# Mutating a nanobody against a bacterial NIPSNAP domain-containing protein

The binder covers a largely helical surface of a bacterial NIPSNAP domain-containing protein, along with an adjoining loop. Charged side chains there surround exposed tyrosine, alanine and proline residues.

Target sequence: MFYELRQYKIIDGKMEAFVELMETEIIPFQVGKGMVITGSFRGQDDSTTYVWMRRFNSEAEREQLYAAVYESDEWKTSFAPRVGELMDREGINVQRIVPTPRSVTQ

Starting nanobody: EVQLVESGGGLVQPGGSLTLSCAASGFTFSSSYMAWYRQAPGKKRELVAAITDLGTPEYMDSVKGRFTISRDNAKNSVYLQMNSLRAEDTAVYYCARIDYRDDQILSWGQGTLVTVSS

Predicted starting complex, target first:
């Protein structure tokens, strides 16, 4: 079991549109495929930072859920281009993290 | 070995047209997302256009209606048709391979220079 901590750099002036796309369309779509999304955050003082987290039970589960989402026609035609217009792909940072023993998040 | 080789850059007058090409090898091109980025002197590199493996394009606002991205899976190539060129389009143009799963850039080409000048 592990989390993906995903940090994106959003194009200046596009954060509100990006958050709306994430909360109203992308996150519901990914949850509908079986993904567990445990947080969605924007920078308090930095208008370009977006951070979100997904939980996976195993690498096998991650690959299965990634296939269900990213190989779908819906992702390729409806979401991938729209995300690409709002987010700077060169600013993506993804880390795999595990909870510490006393973390509230498990 | 992954290779992305851009060609078709050059000097063009304002209002003119150019077609950029990127020949790809060393990966499964037909299932990859591809993009064109550009970098003008003193500026950050920026997305110009991208295209999914299904052929769905995206464009930056300033090039919409002027530029067209396309792909030919039989030739392992991606193209950028640039019309109505302006001085601000002057840049080194880079072909990029994008991970379809998480939008990270996996590979860059060496770039081809486009100069729009009268």
């Amino acid at each position: 079991m592990f989390y993906e901590l995903r940090q994106y750099k959003i194009i200046d002036g596009k954060m509100e549109a990006f958050v709306e796309l994430m909360e109203t369309e992308i996150i519901p779509f990914q949850v509908g495929k079986g993904m567990v999304i445990t947080g969605s955050f924007r920078g308090q003082d930095d208008s370009t930072t977006y951070v979100w987290m997904r939980r996976f039970n195993s690498e096998a589960e991650r690959e299965q859920l990634y296939a269900a989402v990213y190989e779908s026609d819906e992702w390729k035609t409806s979401f991938a281009p729209r995300v690409g217009e709002l987010m700077d792909r060169e600013g993506i940072n993804v880390q795999r993290i595990v909870p510490t023993p006393r973390s509230v998040t498990q | 070995e992954v290779q992305l080789v851009e060609s078709g850059g050059g000097l063009v007058q304002p209002g003119g047209s150019l077609t950029l090409s990127c020949a790809a090898s060393g990966f499964t091109f037909s299932s990859s997302y591809m993009a064109w980025y550009r970098q003008a002197p003193g500026k950050k590199r920026e997305l110009v256009a991208a295209i999914t493996d299904l052929g769905t394009p995206e464009y930056m606002d300033s090039v919409k209606g002027r530029f067209t991205i396309s792909r030919d899976n039989a030739k392992n190539s991606v193209y950028l048709q640039m019309n109505s060129l302006r001085a601000e389009d002057t840049a080194v143009y880079y072909c990029a391979r994008i991970d379809y799963r998480d939008d990270q850039i996996l590979s860059w080409g060496q770039g081809t220079l486009v100069t729009v000048s009268s």

All structures and binding effects here are a prediction model's estimates, not measurements. Numbering is sequential along each chain and follows no antibody scheme. Every mutation is in the binder, whose variable loops are CDR1, CDR2 and CDR3.

## Glutamate for Thr52, leucine for Ile98

This variant has glutamate in place of Thr52 (CDR2), which grazes target Lys76 and Ala80, and leucine in place of Ile98 (CDR3), which rests against target Arg89. Scoring suggests much poorer binding. No reliable complex emerges, and neither mutation can be blamed alone.

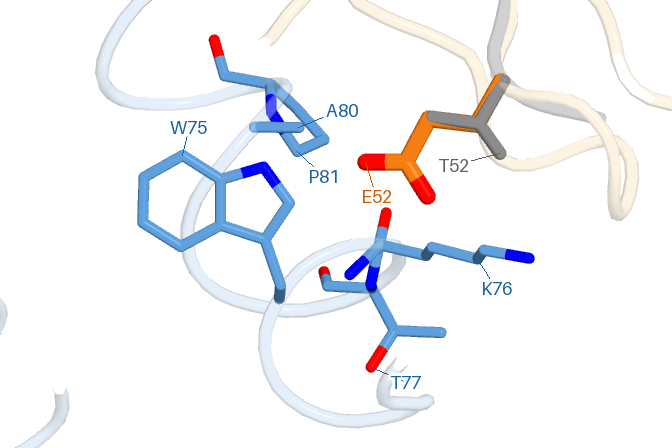
Glutamate in place of Thr52, overlaid on the earlier pose near target Lys76 and Ala80 (old side chain gray, new orange, target blue). In every panel, a dashed line is a polar contact in that particular model; the text follows the consensus of the predictions, so the two can differ.

## Threonine for Asp53, phenylalanine for Tyr100

Asp53 in CDR2 forms a salt bridge with target Lys76, while Tyr100 in CDR3 touches target Tyr70 and hydrogen-bonds to Glu71. Introduce threonine and phenylalanine, respectively, and predicted binding declines steeply. The binder's placement becomes uncertain, perhaps because a charge and a hydroxyl disappear together.

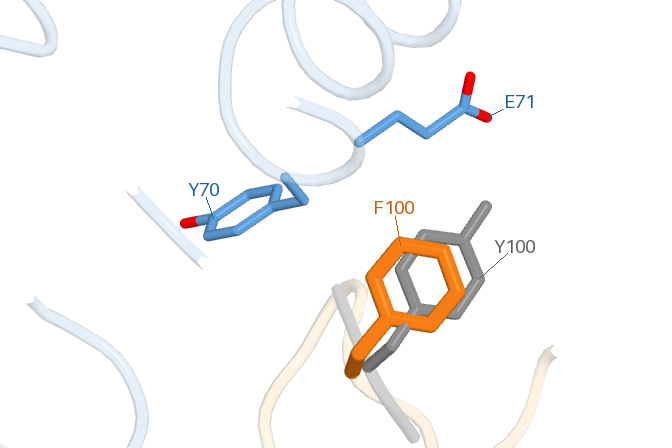
Phenylalanine in place of Tyr100, overlaid on the earlier pose near target Tyr70 and Glu71.

## Leucine for Pro57, histidine for Glu58

In CDR2, Pro57 skims target Pro81, while Glu58 meets target Pro81, Gly84 and Glu85 and pairs with Arg89. The leucine and histidine variant is one to drop, predicted to bind worse. No dependable structure shows why, though losing proline may loosen the loop.

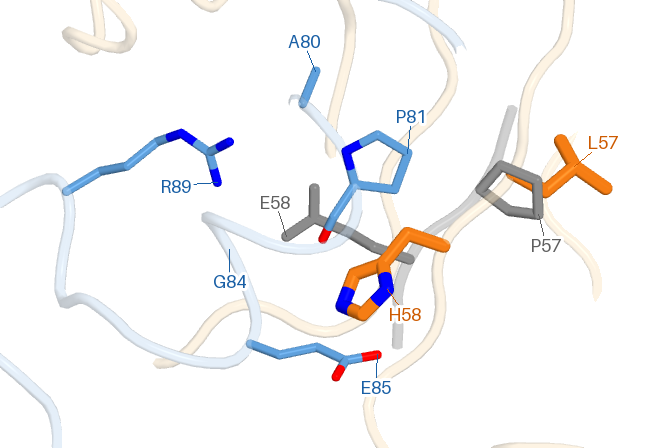
Binder Leu57 and His58 near target Pro81, Glu85 and Arg89.

## Glutamate for Asp53, phenylalanine for Gln104

Asp53 pairs with target Lys76, and Gln104 in CDR3 lies against target Ile92. Once glutamate and phenylalanine replace them, the modelled binder becomes far weaker and finds no settled position. Glutamate keeps the charge, so extra size at either site is a plausible cause.

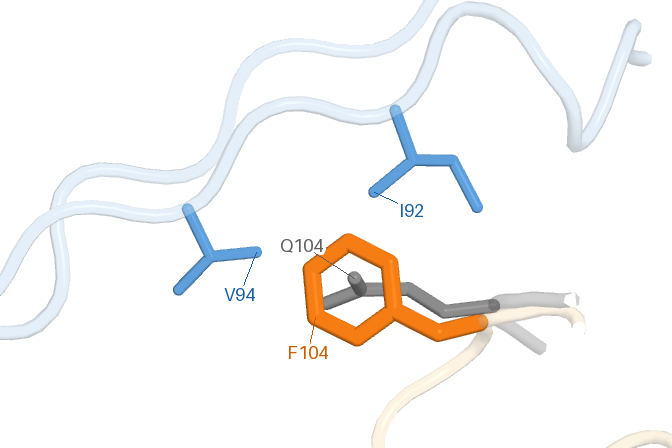
Phenylalanine in place of Gln104, near target Ile92 and Val94.

## Arginine for Tyr33 and Ile98, leucine for Arg101, aspartate for Gln104

Tyr33 (CDR1), Ile98 and Gln104 touch target Ala80, Arg89 and Ile92, respectively. Arg101 (CDR3) pairs with target Glu63 and lies along Tyr66 and Tyr70. These four mutations, placed in the best design so far, shift predicted binding very unfavorably. The complex is unresolved, but a lost salt bridge and new positive charge beside target Arg89 could both contribute.

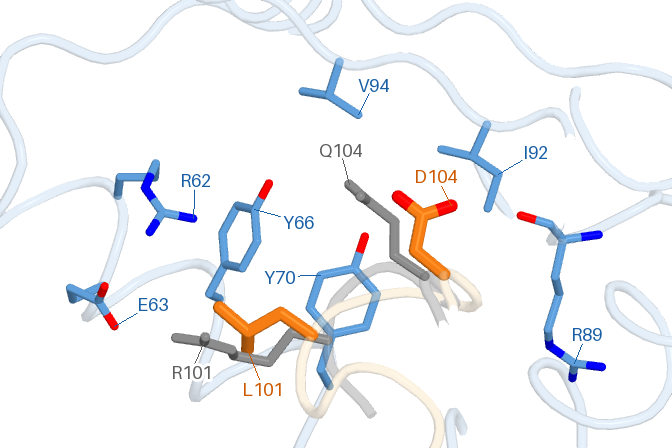
Binder Leu101 and Asp104, overlaid on the earlier pose near target Glu63, Tyr66 and Ile92.

## Leucine for Tyr100

Leucine in place of Tyr100 removes the ring touching target Tyr70 and Glu71. This sequence is predicted to bind more tightly and becomes the best design so far. Leucine keeps the Tyr70 contact but gives up the hydrogen bond, while binder Arg101 gains contact with target Ala67 and a salt bridge to Glu71. The smaller residue may let its neighbor reach that carboxylate.

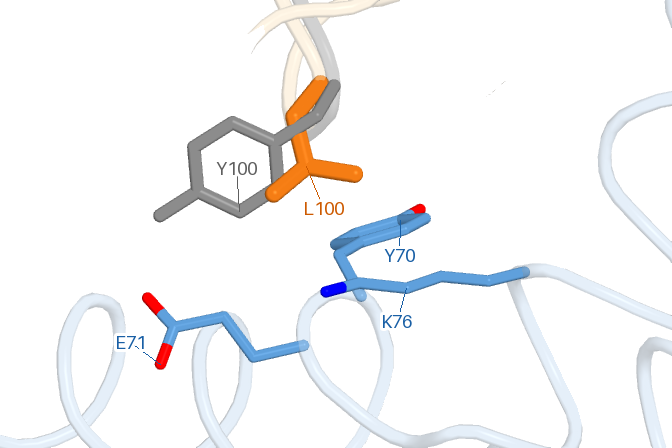
Leucine in place of Tyr100, near target Tyr70, Glu71 and Lys76.

## Tyrosine for Arg101, leucine for Ile105

Tyrosine goes in place of Arg101, now against target Tyr66, Ala67 and Glu71, and leucine in place of Ile105 (CDR3), which touches target Glu90. Scoring suggests far poorer binding. No clear arrangement results, and losing arginine's salt bridge is one possible reason.

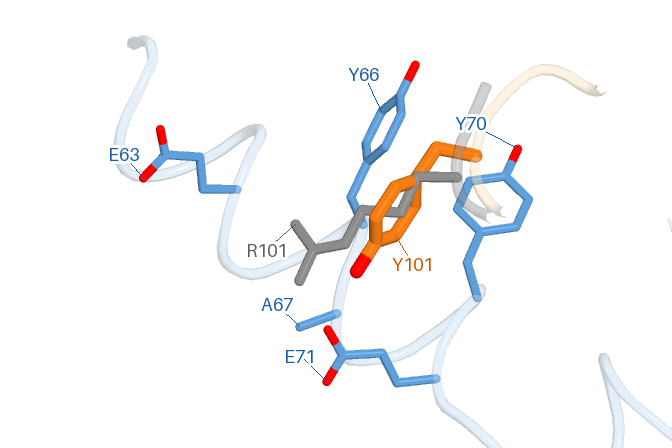
Tyrosine in place of Arg101, overlaid on the earlier pose near target Tyr66, Ala67 and Glu71.

## Tyrosine for Asp102

Asp102 in CDR3 forms a salt bridge with target Arg6. Introduce tyrosine in its place and computed binding falls sharply. The binder no longer docks convincingly, suggesting that a bulky neutral ring cannot stand in for the small acid.

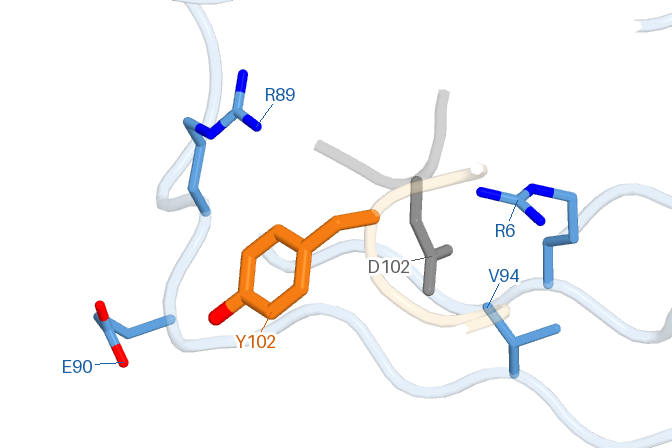
Tyrosine in place of Asp102, near target Arg6 and Arg89.

## Leucine for Asp53, glutamine for Leu100, isoleucine for Gln104, tyrosine for Ile105

The outgoing residues contact target Lys76, Tyr70, Ile92 and Glu90, respectively. This variant is dropped, with much worse predicted binding. Its contacts are uncertain, and the lost charge pairing with Lys76 is only one candidate cause.

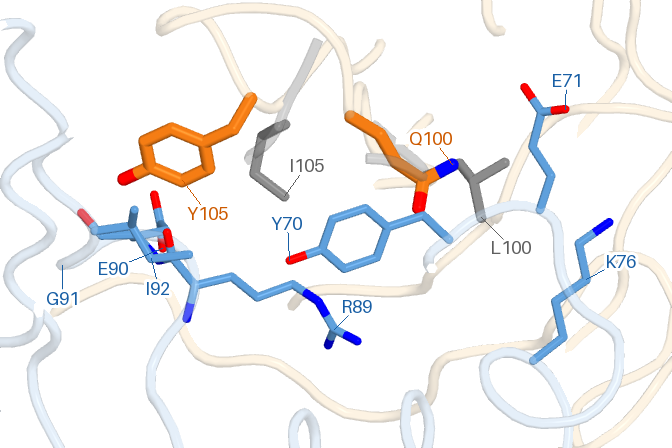
Binder Gln100 and Tyr105, overlaid on the earlier pose near target Tyr70 and Glu90.

## Methionine for Arg101

Arg101 lies against target Tyr66 and Ala67 and pairs with Glu71. Once methionine takes its place, the binder is expected to be far weaker. No trustworthy pose remains. Methionine is also long and flexible, so arginine's charged tip is probably what matters.

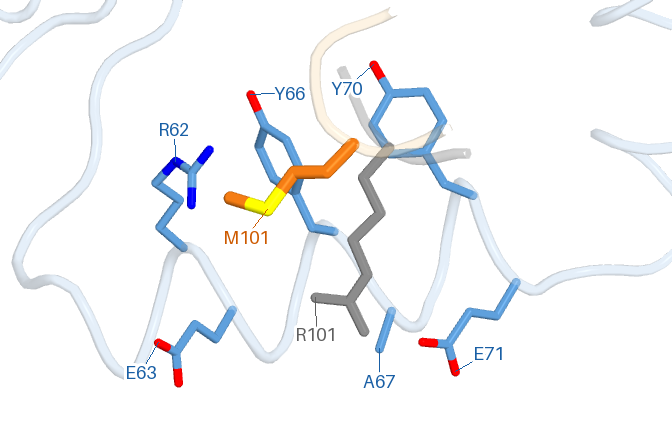
Methionine in place of Arg101, overlaid on the earlier pose near target Glu63, Tyr66 and Glu71.

## Valine for Thr56, serine for Asp99, tyrosine for Leu100, glutamate for Asp103

Thr56 in CDR2 touches target Pro81. In CDR3, Asp99 has no lasting partner, Leu100 meets target Tyr70, and Asp103 pairs with target Arg89. Together the mutations leave predicted binding about where it was and are not kept.

Valine adds target Thr77, tyrosine regains its hydrogen bond to target Glu71, and glutamate preserves the salt bridge. Serine stays unengaged, and binder Arg101 loses target Ala67. Gains and losses may cancel.

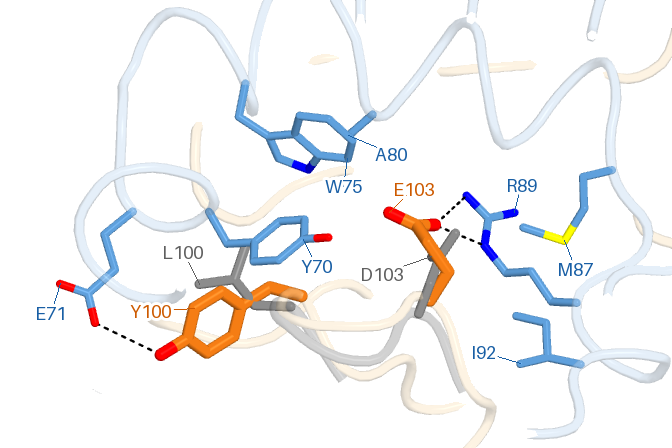
Binder Glu103 and Tyr100 near target Tyr70, Glu71 and Arg89.

## Methionine for Gln104

Gln104 rests on target Ile92. The sequence containing methionine in its place is predicted to bind much more loosely. No firm pose explains this, but a more hydrophobic partner for Ile92 is apparently not enough.

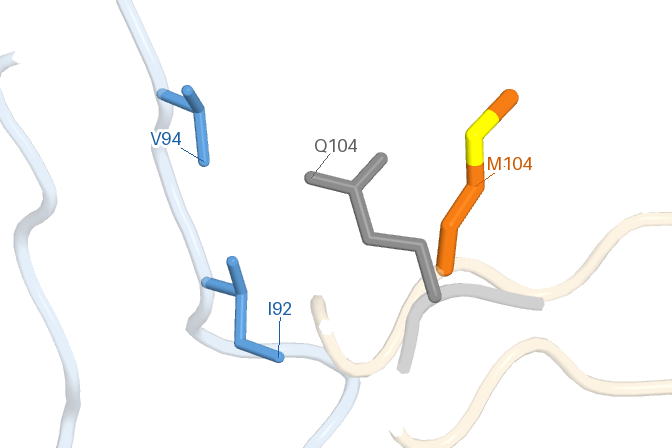
Methionine in place of Gln104, overlaid on the earlier pose near target Ile92 and Val94.

## Aspartate for Leu100, glutamine for Asp102

Leu100 contacts target Tyr70, and Asp102 pairs with target Arg6. Scoring aspartate and glutamine in their places suggests far poorer binding. The geometry is unreliable, though an acid near target Glu71 and the loss of one beside Arg6 could both hurt.

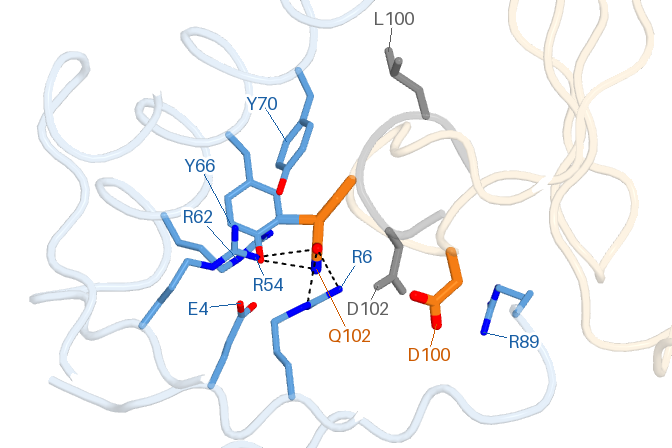
Binder Asp100 and Gln102 with target Arg6, Tyr66 and Tyr70.

## Asparagine for Glu58

Glu58 pairs with target Arg89 and lies against Pro81, Gly84 and Glu85. Introduce asparagine and predicted binding improves, so the mutation is carried forward. Asparagine retains only the Pro81 and Glu85 contacts. Removing a negative charge beside Glu85 may be worth more than the salt bridge.

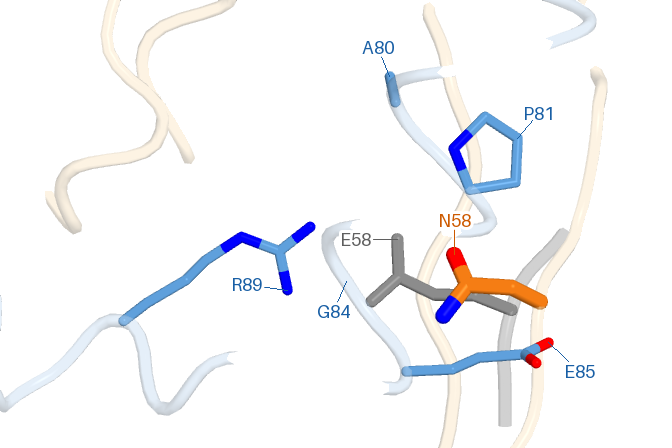
Asparagine in place of Glu58, near target Pro81, Glu85 and Arg89.

## Glutamine for Ile98

Glutamine goes in place of Ile98, which leans on target Arg89. This variant is discarded, as modelled binding is far worse. Glutamine still reaches Arg89 and binder Thr56 gains target Thr77, but binder Arg101 and Ile105 lose target Ala67 and Glu90. The branched, nonpolar isoleucine may help hold CDR3 in shape.

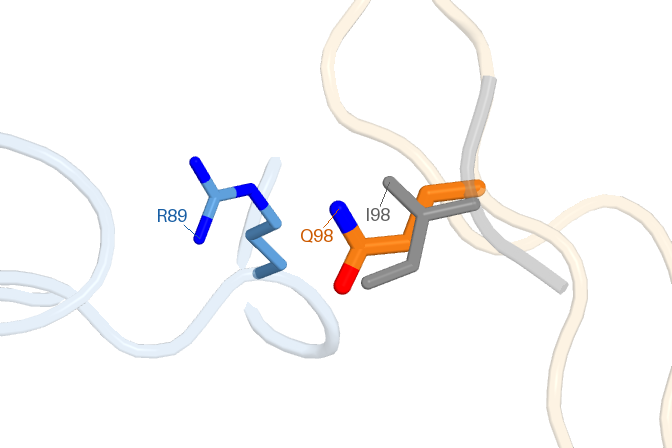
Glutamine in place of Ile98, beside target Arg89.

## Histidine for Tyr33, arginine for Tyr59

Tyr33 covers target Ala80, and Tyr59 in CDR2 brushes target Glu85. With histidine and arginine introduced, the binder is predicted to become much weaker. Histidine hardly reaches Ala80, and arginine finds no stable partner. Binder Leu100 gains target Lys76, but framework residues Asp61 and Lys64 lose their salt bridges to target Lys14 and Glu85, suggesting that the binder shifts.

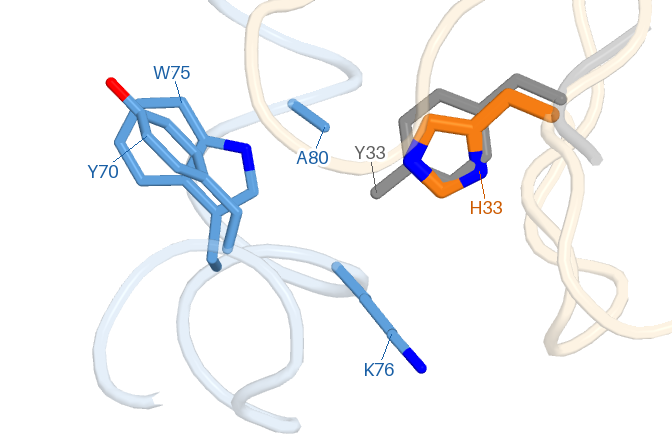
Histidine in place of Tyr33, near target Lys76 and Ala80.

## Valine for Thr56, glycine for Gln104

Thr56 touches target Pro81, and Gln104 target Ile92. Valine and glycine, placed in the best design so far, shift computed binding favorably, and both stay. Valine spans target Thr77 and Pro81, while glycine only grazes target Arg89 and Ile92.

CDR3 also changes partners on the target. Binder Arg101 loses Ala67 but gains a backbone hydrogen bond to Arg6, binder Asp102 gains a salt bridge to Arg89, and binder Asp103 switches from Arg89 to Arg6. Glycine's flexibility may permit this, though neither mutation is tested alone.

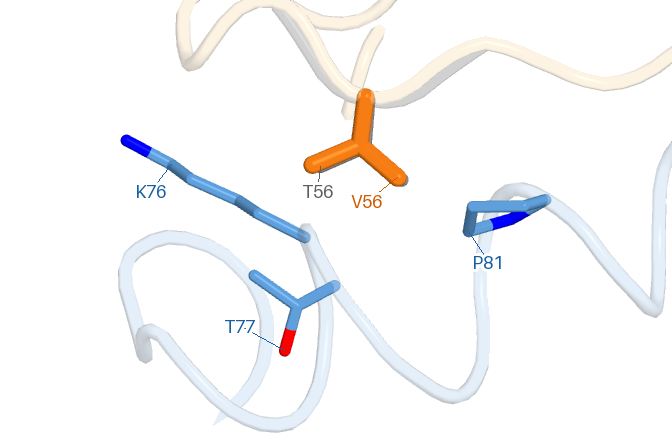
Valine in place of Thr56, near target Thr77 and Pro81.

## Alanine for Ser32

Ser32 in CDR1 makes no persistent target contact. The sequence containing alanine there is predicted to bind about as tightly and is not adopted. Alanine is equally unengaged, which probably explains the result.

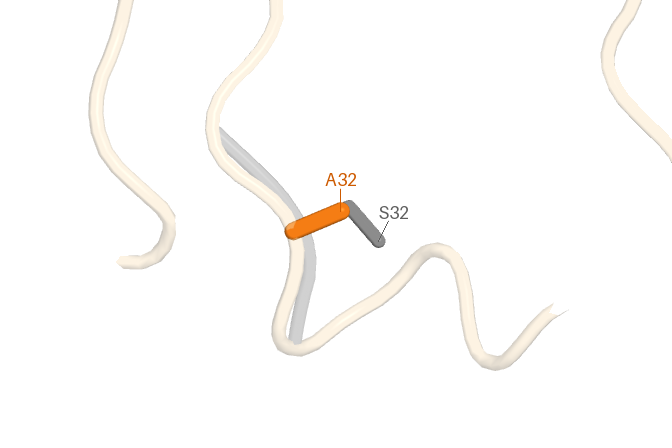
Alanine in place of Ser32, with no target residue close enough to draw.

## Alanine for Ser32, phenylalanine for Tyr33, serine for Asp99, tyrosine for Leu100

Ser32 and Asp99 lack steady partners, while Tyr33 and Leu100 touch target Ala80 and Tyr70. This variant is a keeper, predicted to bind better. Phenylalanine contacts target Lys76 as well as Ala80, and tyrosine holds target Tyr70 while adding a backbone hydrogen bond to Trp75. Alanine and serine remain unengaged, and binder Asp102 loses its bridge to target Arg89.

The other three mutations have appeared in neutral variants, which hints at a role for phenylalanine, but nothing isolates it.

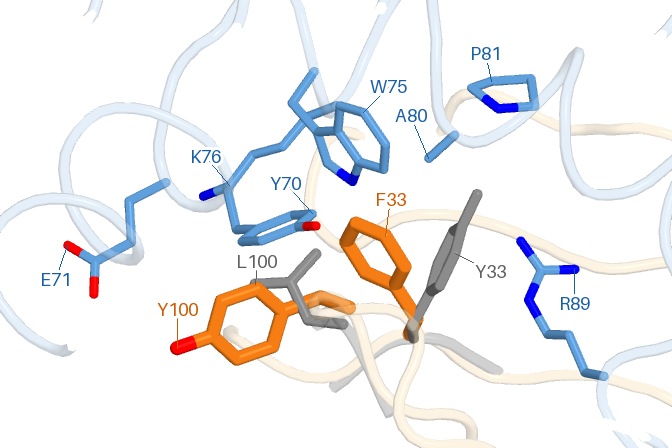
Binder Phe33 and Tyr100 near target Tyr70, Trp75, Lys76 and Ala80.

## The resulting design and what the target favors

That last variant is the best overall, with far better predicted binding than the start. Its new residues are Ala32, Phe33, Val56, Asn58, Ser99 and Gly104.

Final nanobody: EVQLVESGGGLVQPGGSLTLSCAASGFTFSSAFMAWYRQAPGKKRELVAAITDLGVPNYMDSVKGRFTISRDNAKNSVYLQMNSLRAEDTAVYYCARISYRDDGILSWGQGTLVTVSS

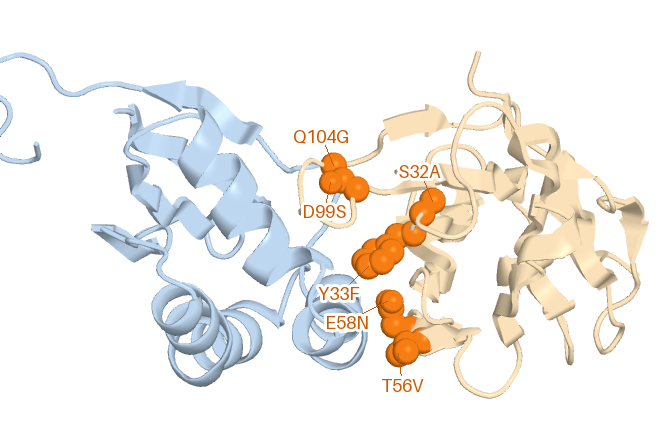
The final complex, with the target pale blue, the binder pale orange and side chains that differ from the start as orange spheres.

The predictions favor a CDR3 that combines nonpolar packing with matched charges. Binder Ile98 sits against target Arg89, binder Arg101 lies along target Tyr66 and Tyr70 and pairs with a nearby glutamate, and binder acids at 102 and 103 face the target's arginines. Position 100 accepts leucine or tyrosine against target Tyr70, depending on context.

Around target Lys76 to Glu85, they favor a binder with phenylalanine at 33, aspartate at 53, valine at 56 and neutral asparagine at 58, although only the last is tested alone. Framework Arg45, Asp61 and Lys64 add salt bridges to target Glu90, Lys14 and Glu85.

The predictions argue against removing the charge at binder positions 101 or 102, putting a polar side chain at 98, or placing a large hydrophobic one at 104, where the best design has glycine.